The target was a helicase-associated domain-containing protein from Glutamicibacter, possibly just one domain of it. The site lay on two helical stretches and an adjoining loop, and the binder was an antibody Fv.

Target sequence: MTGWHVSRHPEWDMMYAAGLTVREIADRCHQIVATVHLHLQVREKYSPGLRATHEAALARRDPDRPTTSWRRRLDEVLTFHAINQRLPSSQGEVQERSLAQWVASQRTAYQQGKMAAAKIILLDQLPN

Starting Fv, numbered sequentially along each chain: VH: QVQLQESGAEVMKPGASVKISCKATGYSIWYRFTEWVKQRPGHGLEWIGEILPGVSYAYYNEKFKGKATFTADTSSNTAYMQLSSLTSEDSAVYYCARFETFADYWGQGTTLTVSS VL: DIELTQSPATLSVTPGDSVSLSCRASQSVSNSLHWYQQKSHESPRLLIKYASTRESGIPSRFSGSGSGTDFTLSINSVETEDFGMYFCQQNKQNQFTFGGGTKLEIK

Backbone model:
Amino acid sequence: MTGWHVSRHPEWDMMYAAGLTVREIADRCHQIVATVHLHLQVREKYSPGLRATHEAALARRDPDRPTTSWRRRLDEVLTFHAINQRLPSSQGEVQERSLAQWVASQRTAYQQGKMAAAKIILLDQLPN
Amino acid sequence: QVQLQESGAEVMKPGASVKISCKATGYSIWYRFTEWVKQRPGHGLEWIGEILPGVSYAYYNEKFKGKATFTADTSSNTAYMQLSSLTSEDSAVYYCARFETFADYWGQGTTLTVSS
Amino acid sequence: DIELTQSPATLSVTPGDSVSLSCRASQSVSNSLHWYQQKSHESPRLLIKYASTRESGIPSRFSGSGSGTDFTLSINSVETEDFGMYFCQQNKQNQFTFGGGTKLEIK
């Protein structure tokens, strides 16, 4: 029986404490977001300062609240996904192509390290 | 189905604090804004602010800074709003709501009465 | 902050009448203006999003129009279940605001 008070991934815990989001940790460690999320949920239960340490470190990053126009674009992509069960394609009609271009631009911003933490969390509503 | 279930009605004395809960089902609050809204008779609806639990930041209407504090417990999928230093002006119905760019799902409301 | 002024404050009508409710913004909100209905003892319900788009399940007798600063919610042939409060809400700016509301009541 594995002791839950002993972390199986102390490197994930350290990244989280340093203010990295679950998605950033998963990407850096080549893991599924759900696996990292579940691990950290357990760690927060057995390490009572971890969530507060993460929050303080995250607050020192650029946590900028997304603009309403950015949130509207996300809403449009989420609506498309709910209806069609896929992401917008560059091979679709004009409206669909516009959404696909927006999604691609978000991936570029994330890869360049230019994306605010709030946007990263909100985009985790979408599939890869 | 998406549902937001708020905690029950509260009767409080001036100067006290109260914590209102908003339990979400049908989605994870980690990835979505939860909004808080105040409704007093004769004053309509006032936006208090929002929380995004995944980044643990809350965004407050200037009128409510120092009055309201948002927290969340993602393991129970519950958002919280604490109101401090209660006065009769805080007597209202308080709603939580799920938000993308508008409030598409609302809690049932929590009635707070502040009286001596 | 962007102020939203709704008029009239109270609108008394007979079922079957057609009505228009006004919402005016203190500065342009483009089409980032949404309408909610609140019946007695109920939570608000989203009716119209982005000035003119009806939310799923909302009867076609409700329509919204306007852009910028002047917005209208129209109800064609009011039904008895339509009586209650109507609020506009803007989210153009990061500090969201609601209008003061229009009470739609039976004459």

All structures and binding effects here were computed from models of the interface, and none was measured. Each variant was built on and compared with the current lead, initially the starting Fv.

The first variant combined heavy-chain Glu35→Pro and Leu52→Ile. Glu35 had grazed target Arg71, while Leu52 in CDR-H2 had rested against target Ala118, Ile121 and Leu122. The pair was computed to bind much more weakly. Pro35 made no stable contact, and Ile52 only brushed the hydrophobic patch. Proline may have distorted the strand supporting CDR-H1, although its effect was not isolated.

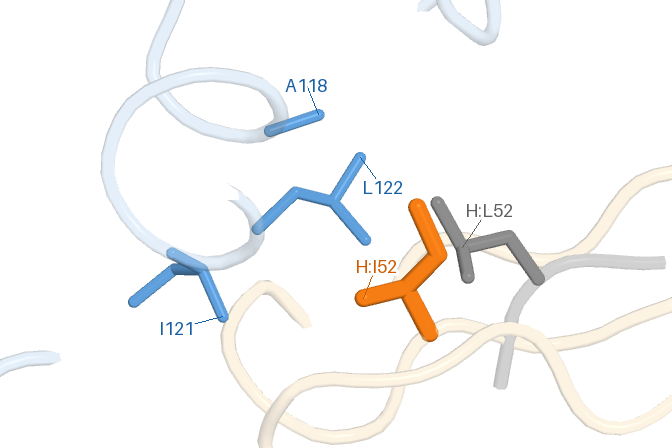
Heavy-chain Leu52→Ile beside target Ala118, Ile121 and Leu122, with the old side chain gray, the new one orange and the target blue. The close-ups each come from a single predicted structure, whose polar contacts are dashed; the text follows the consensus of the predictions, so the two can differ.

Heavy-chain Tyr59→Ile came with light-chain Phe96→Tyr. The original rings had lain against target Arg65 and Thr68, respectively. The modelled complex seemed more loosely bound. Ile59 still reached Arg65, and Tyr96 traded Thr68 for a hydrogen bond to target Arg71, which lost contact with heavy-chain Phe99. The new bond apparently did not repay the altered packing.

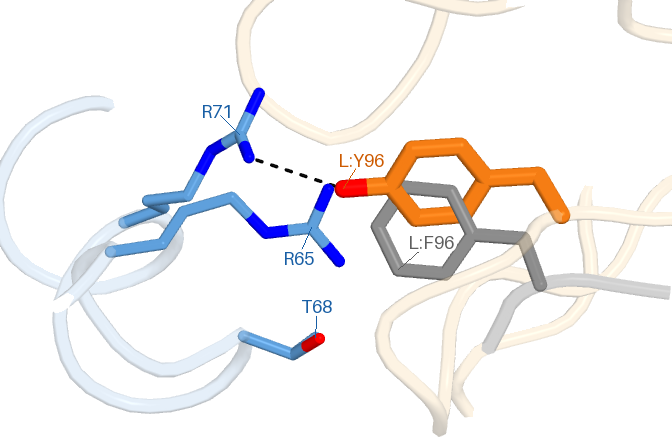
Light-chain Phe96→Tyr with target Arg65, Thr68 and Arg71.

Heavy-chain Glu50→His was paired with light-chain Tyr50→Arg. The glutamate had formed salt bridges with target Arg65 and Arg71, and the tyrosine had packed against target Arg72. Introducing both lowered predicted affinity sharply. No reliable pose emerged, but removing an acid and adding a positive charge plausibly suited this arginine-rich surface poorly.

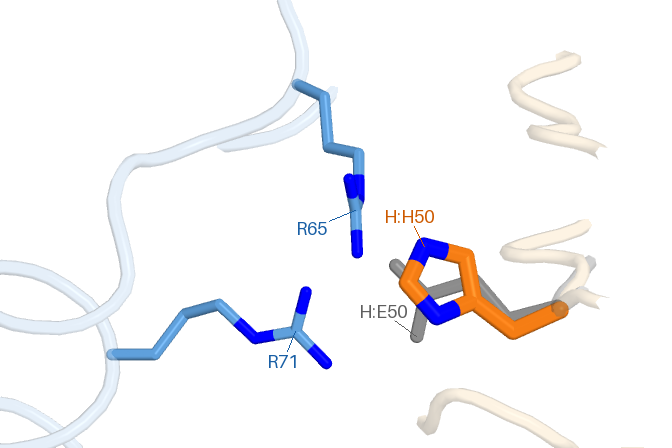
Heavy-chain Glu50→His, overlaid on the lead's pose, with target Arg65 and Arg71.

Another variant made three heavy-chain changes: Leu52→Ile, Gly54→Tyr and Tyr57→Met. On the target, Leu52 had covered the hydrophobic patch, Gly54 had skimmed His54, Leu58 and Ile121, and Tyr57 had met Pro63. The computed result was far weaker binding. Ile52 kept only Leu122, Tyr54 reached Ile121 and Met57 retained Pro63, while CDR-H1 lost contacts with target Gln125. Replacing the flexible glycine may have strained the loop.

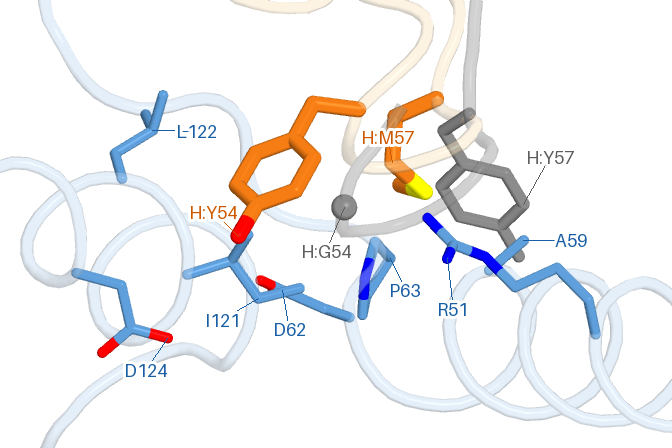
Heavy-chain Gly54→Tyr and Tyr57→Met near target Pro63, Ile121 and Leu122.

Heavy-chain Trp30→Tyr and Glu50→Asp were tried with light-chain Phe96→Trp. Trp30 had touched target Val22 and His37, Glu50 had bridged the two arginines, and Phe96 had met target Thr68. In the model, the complex appeared less tightly bound. The pose shifted, placing Tyr30 on target Ile121 and Trp96 on target Arg65. Asp50 paired only with Arg65, leaving target Arg71 to heavy-chain Glu35, so the shorter acid perhaps lacked the reach for both.

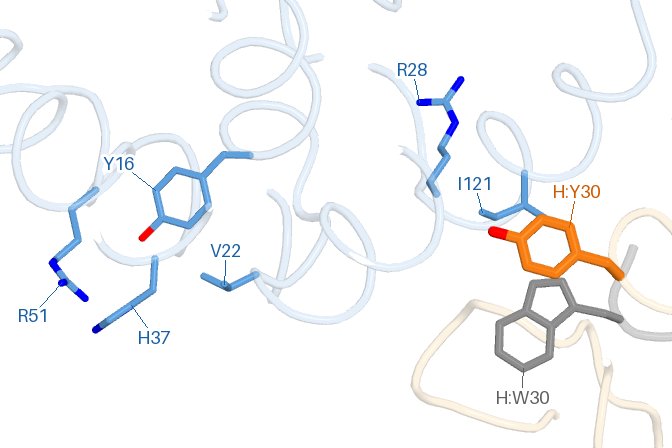
Heavy-chain Trp30→Tyr with target Val22, His37 and Ile121.

Heavy-chain Glu50→Gly and Gly54→Ile accompanied light-chain Asn31→Gly. These replaced the doubly bridging acid, the glycine near target Ile121 and an asparagine hydrogen-bonded to target Arg72. Together they greatly reduced predicted affinity. The Fv could not be placed with confidence. Losing polar partners for three target arginines was a likely cost, as was added bulk in CDR-H2.

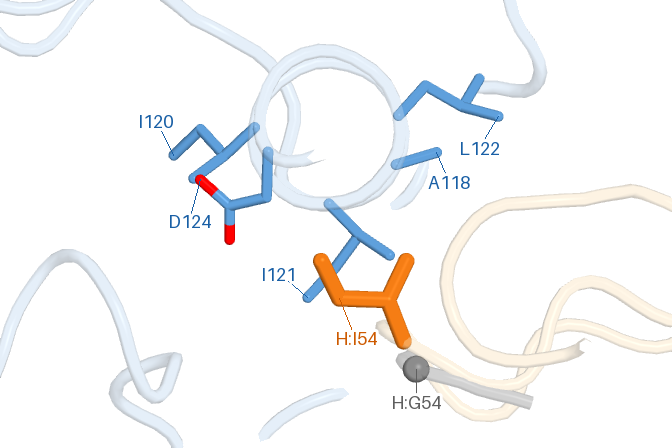
Heavy-chain Gly54→Ile, overlaid on the lead's pose, near target Ala118, Ile121 and Leu122.

Heavy-chain Tyr59→Met was combined with light-chain Gln95→Arg. Tyr59 had packed against target Arg65, which Gln95 had only brushed. Binding was computed to be much weaker. With no dependable pose, the cause was uncertain, though Arg65 would have lost an aromatic partner and gained a neighbour of like charge.

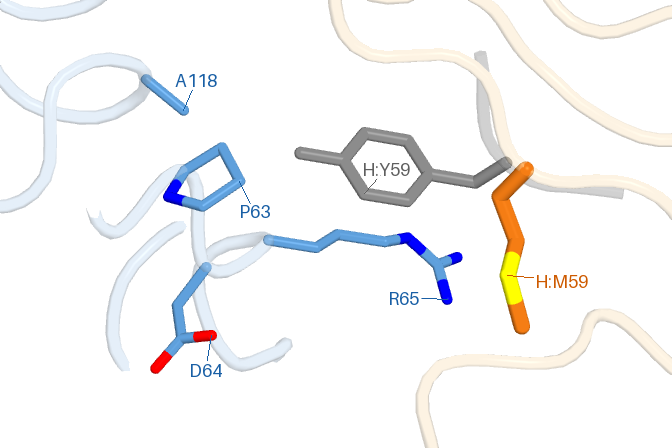
Heavy-chain Tyr59→Met, overlaid on the lead's pose, near target Pro63, Asp64 and Arg65.

Heavy-chain Val55→Met came with light-chain Tyr50→Gln. Val55 had nestled among target Leu58, Ala117, Ala118 and Ile121, and Tyr50 had lain against target Arg72. The predicted complex seemed far more loosely bound. Its pose was unreliable. Methionine may have been too long for the valine's niche, and glutamine offered the arginine no ring to lie on.

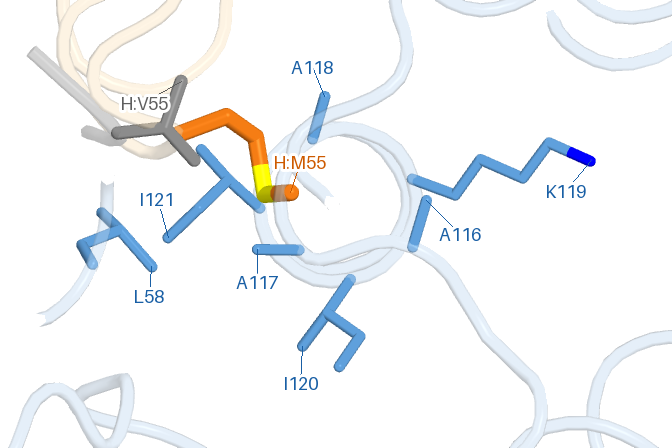
Heavy-chain Val55→Met, overlaid on the lead's pose, near target Leu58, Ala117, Ala118 and Ile121.

Heavy-chain Phe99→Met and Glu100→Tyr, both in CDR-H3, were joined by light-chain Asn91→Asp. Phe99 had packed against target Arg71, and Glu100 had made a backbone hydrogen bond to it while sitting near target Asp75. Asn91 had made a backbone hydrogen bond to target Thr68. Introducing the three raised predicted affinity, and this variant became the current lead. Tyr100 lay across target Leu74, Asp75 and Leu78 and hydrogen-bonded to Gln125. Asp91 kept the Thr68 bond and added packing, while Met99 made no lasting contact. Relieving acid–acid repulsion and covering the leucines probably helped, though no change was tested alone.

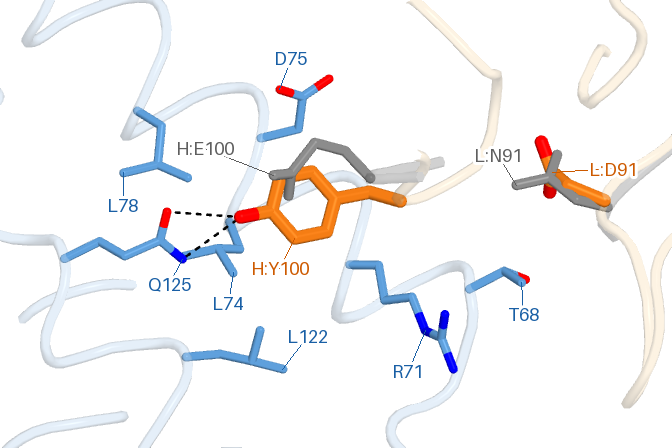
Heavy-chain Glu100→Tyr and light-chain Asn91→Asp with target Thr68, Leu74, Asp75, Leu78 and Gln125.

On that background, heavy-chain Tyr57→Asn was paired with light-chain Phe96→Tyr. In the current lead, Tyr57 had rested on target Arg65 and Phe96 on target Thr68. The calculation gave weaker binding. Asn57 made no stable contact, while Tyr96 kept Thr68 and again hydrogen-bonded to target Arg71. Lost packing on Arg65, or a hydroxyl poorly accommodated beside Arg71, could have been responsible.

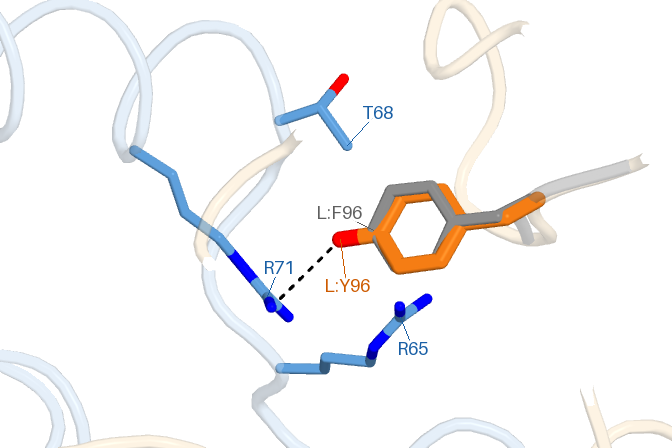
Light-chain Phe96→Tyr, with the lead overlaid on the new pose, near target Arg65, Thr68 and Arg71.

Heavy-chain Tyr100→Leu came with light-chain Lys92→Ser. Tyr100 had spanned target Leu74, Asp75, Leu78 and Gln125, whereas Lys92 had only grazed target Thr68. The modelled complex seemed more tightly bound, making this the current lead. Leu100 packed against target Arg71, Leu74 and Asp75 and restored the backbone hydrogen bond to Arg71. Heavy-chain Thr101 and Phe102 gained contacts with Arg71 and Asp75, respectively, suggesting that the smaller side chain let CDR-H3 settle closer. Ser92 had no steady partner, but removing a positive charge near the target's arginines may also have helped.

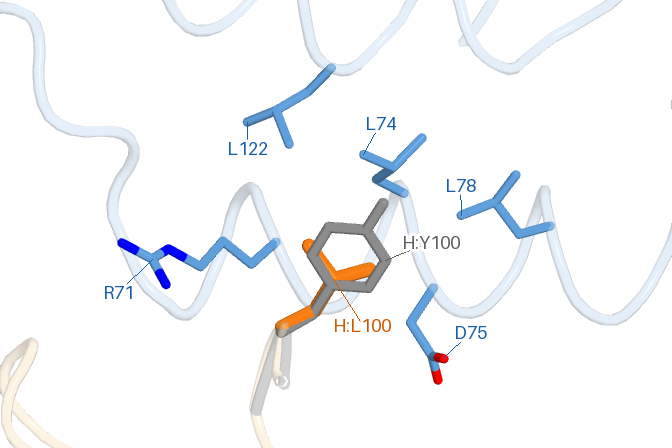
Heavy-chain Tyr100→Leu, with the previous lead overlaid on the new pose, near target Arg71, Leu74 and Asp75.

Heavy-chain Arg32→Lys and Tyr59→Gly followed. Arg32 had packed against and hydrogen-bonded to target Gln125, and Tyr59 had covered target Arg65. Introducing them lowered predicted affinity. Lys32 preserved both interactions, whereas Gly59 had no stable contact, making the missing ring the likelier cause.

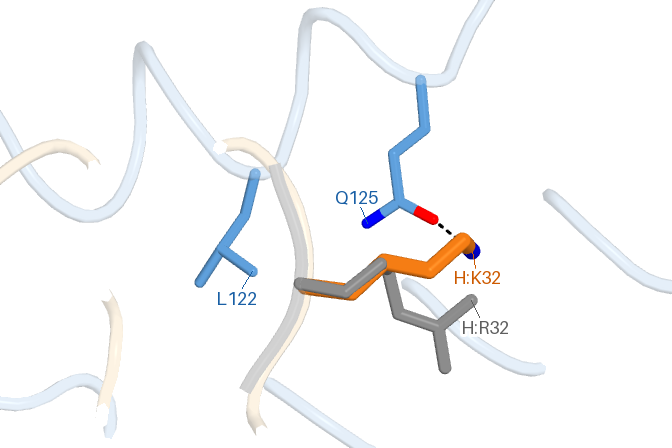
Heavy-chain Arg32→Lys, with the lead overlaid on the new pose, near target Leu122 and Gln125.

Heavy-chain Tyr57→Thr was tried with light-chain Asn31→Asp. By then Tyr57 had no steady contact, while Asn31 still hydrogen-bonded to target Arg72. Computed binding was essentially unaltered, and the current lead stayed. Thr57 remained unengaged, and Asp31 formed a salt bridge with Arg72 and a hydrogen bond to target His30. The cost of stripping water from the acid may have offset those gains.

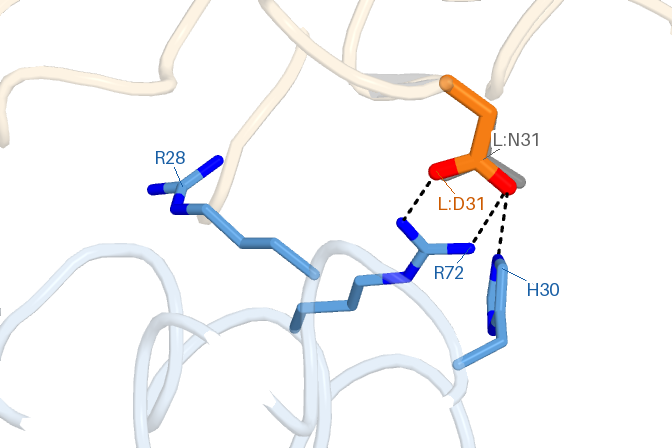
Light-chain Asn31→Asp, with the lead overlaid on the new pose, near target Arg28, His30 and Arg72.

Heavy-chain Leu52→Ile and Tyr57→Val were then combined. Leu52 had covered target Ala118, Ile121 and Leu122, and Tyr57 had been unengaged. The predicted complex seemed about as tightly bound, so the current lead was kept. The pose shifted: Ile52 retained Ile121 and Leu122, Val57 stayed free, and new packing elsewhere apparently balanced losses such as the bond from heavy-chain Leu100 to target Arg71. This tolerance suggested that the earlier Ile52 variants had suffered mainly from their other changes.

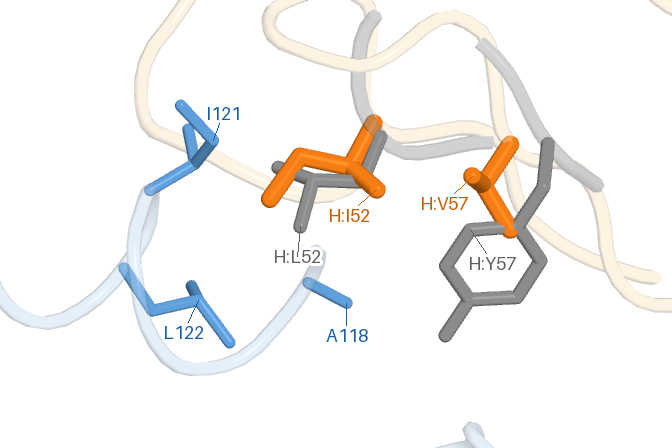
Heavy-chain Leu52→Ile and Tyr57→Val, with the lead overlaid on the new pose, near target Ala118, Ile121 and Leu122.

The best design carried heavy-chain Phe99→Met and Glu100→Leu with light-chain Asn91→Asp and Lys92→Ser. It had a confidently modelled interface and was predicted to bind far better than the starting Fv.

Final sequence: VH: QVQLQESGAEVMKPGASVKISCKATGYSIWYRFTEWVKQRPGHGLEWIGEILPGVSYAYYNEKFKGKATFTADTSSNTAYMQLSSLTSEDSAVYYCARMLTFADYWGQGTTLTVSS VL: DIELTQSPATLSVTPGDSVSLSCRASQSVSNSLHWYQQKSHESPRLLIKYASTRESGIPSRFSGSGSGTDFTLSINSVETEDFGMYFCQQDSQNQFTFGGGTKLEIK

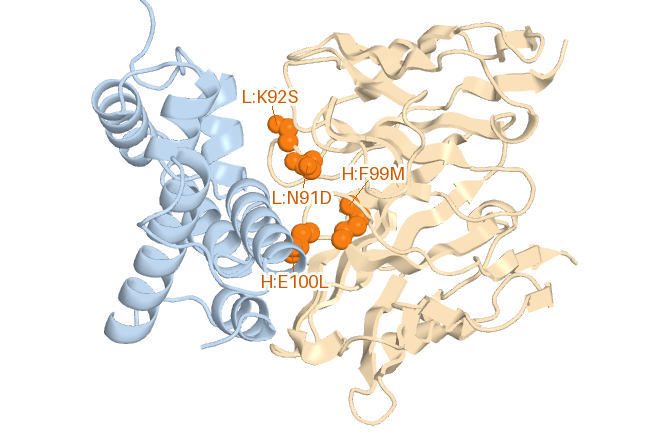
The final complex, with the target pale blue, the Fv pale orange and the changed side chains as orange spheres.

Although changes were always tested in groups, the predictions favored a consistent set of partners. Target Arg65 and Arg71 were best served by heavy-chain Glu50, with the rings of heavy-chain Tyr59 and Phe33 alongside. Target Arg72 suited light-chain Tyr50 and an amide or acid at light-chain position 31, while target Thr68 was held by light-chain Asp91, Asn94 and Phe96. The target's Ala117, Ala118, Ile121 and Leu122 patch favored compact hydrophobic residues at heavy-chain positions 52 and 55, and heavy-chain Tyr31 and Arg32 engaged nearby Gln125. Beside target Leu74 and Asp75, heavy-chain position 100 did best with an uncharged, hydrophobic side chain. The predictions argued against an acid there, added positive charge near the target's arginines, proline at heavy-chain position 35, bulk at heavy-chain position 54 and larger rings at light-chain position 96.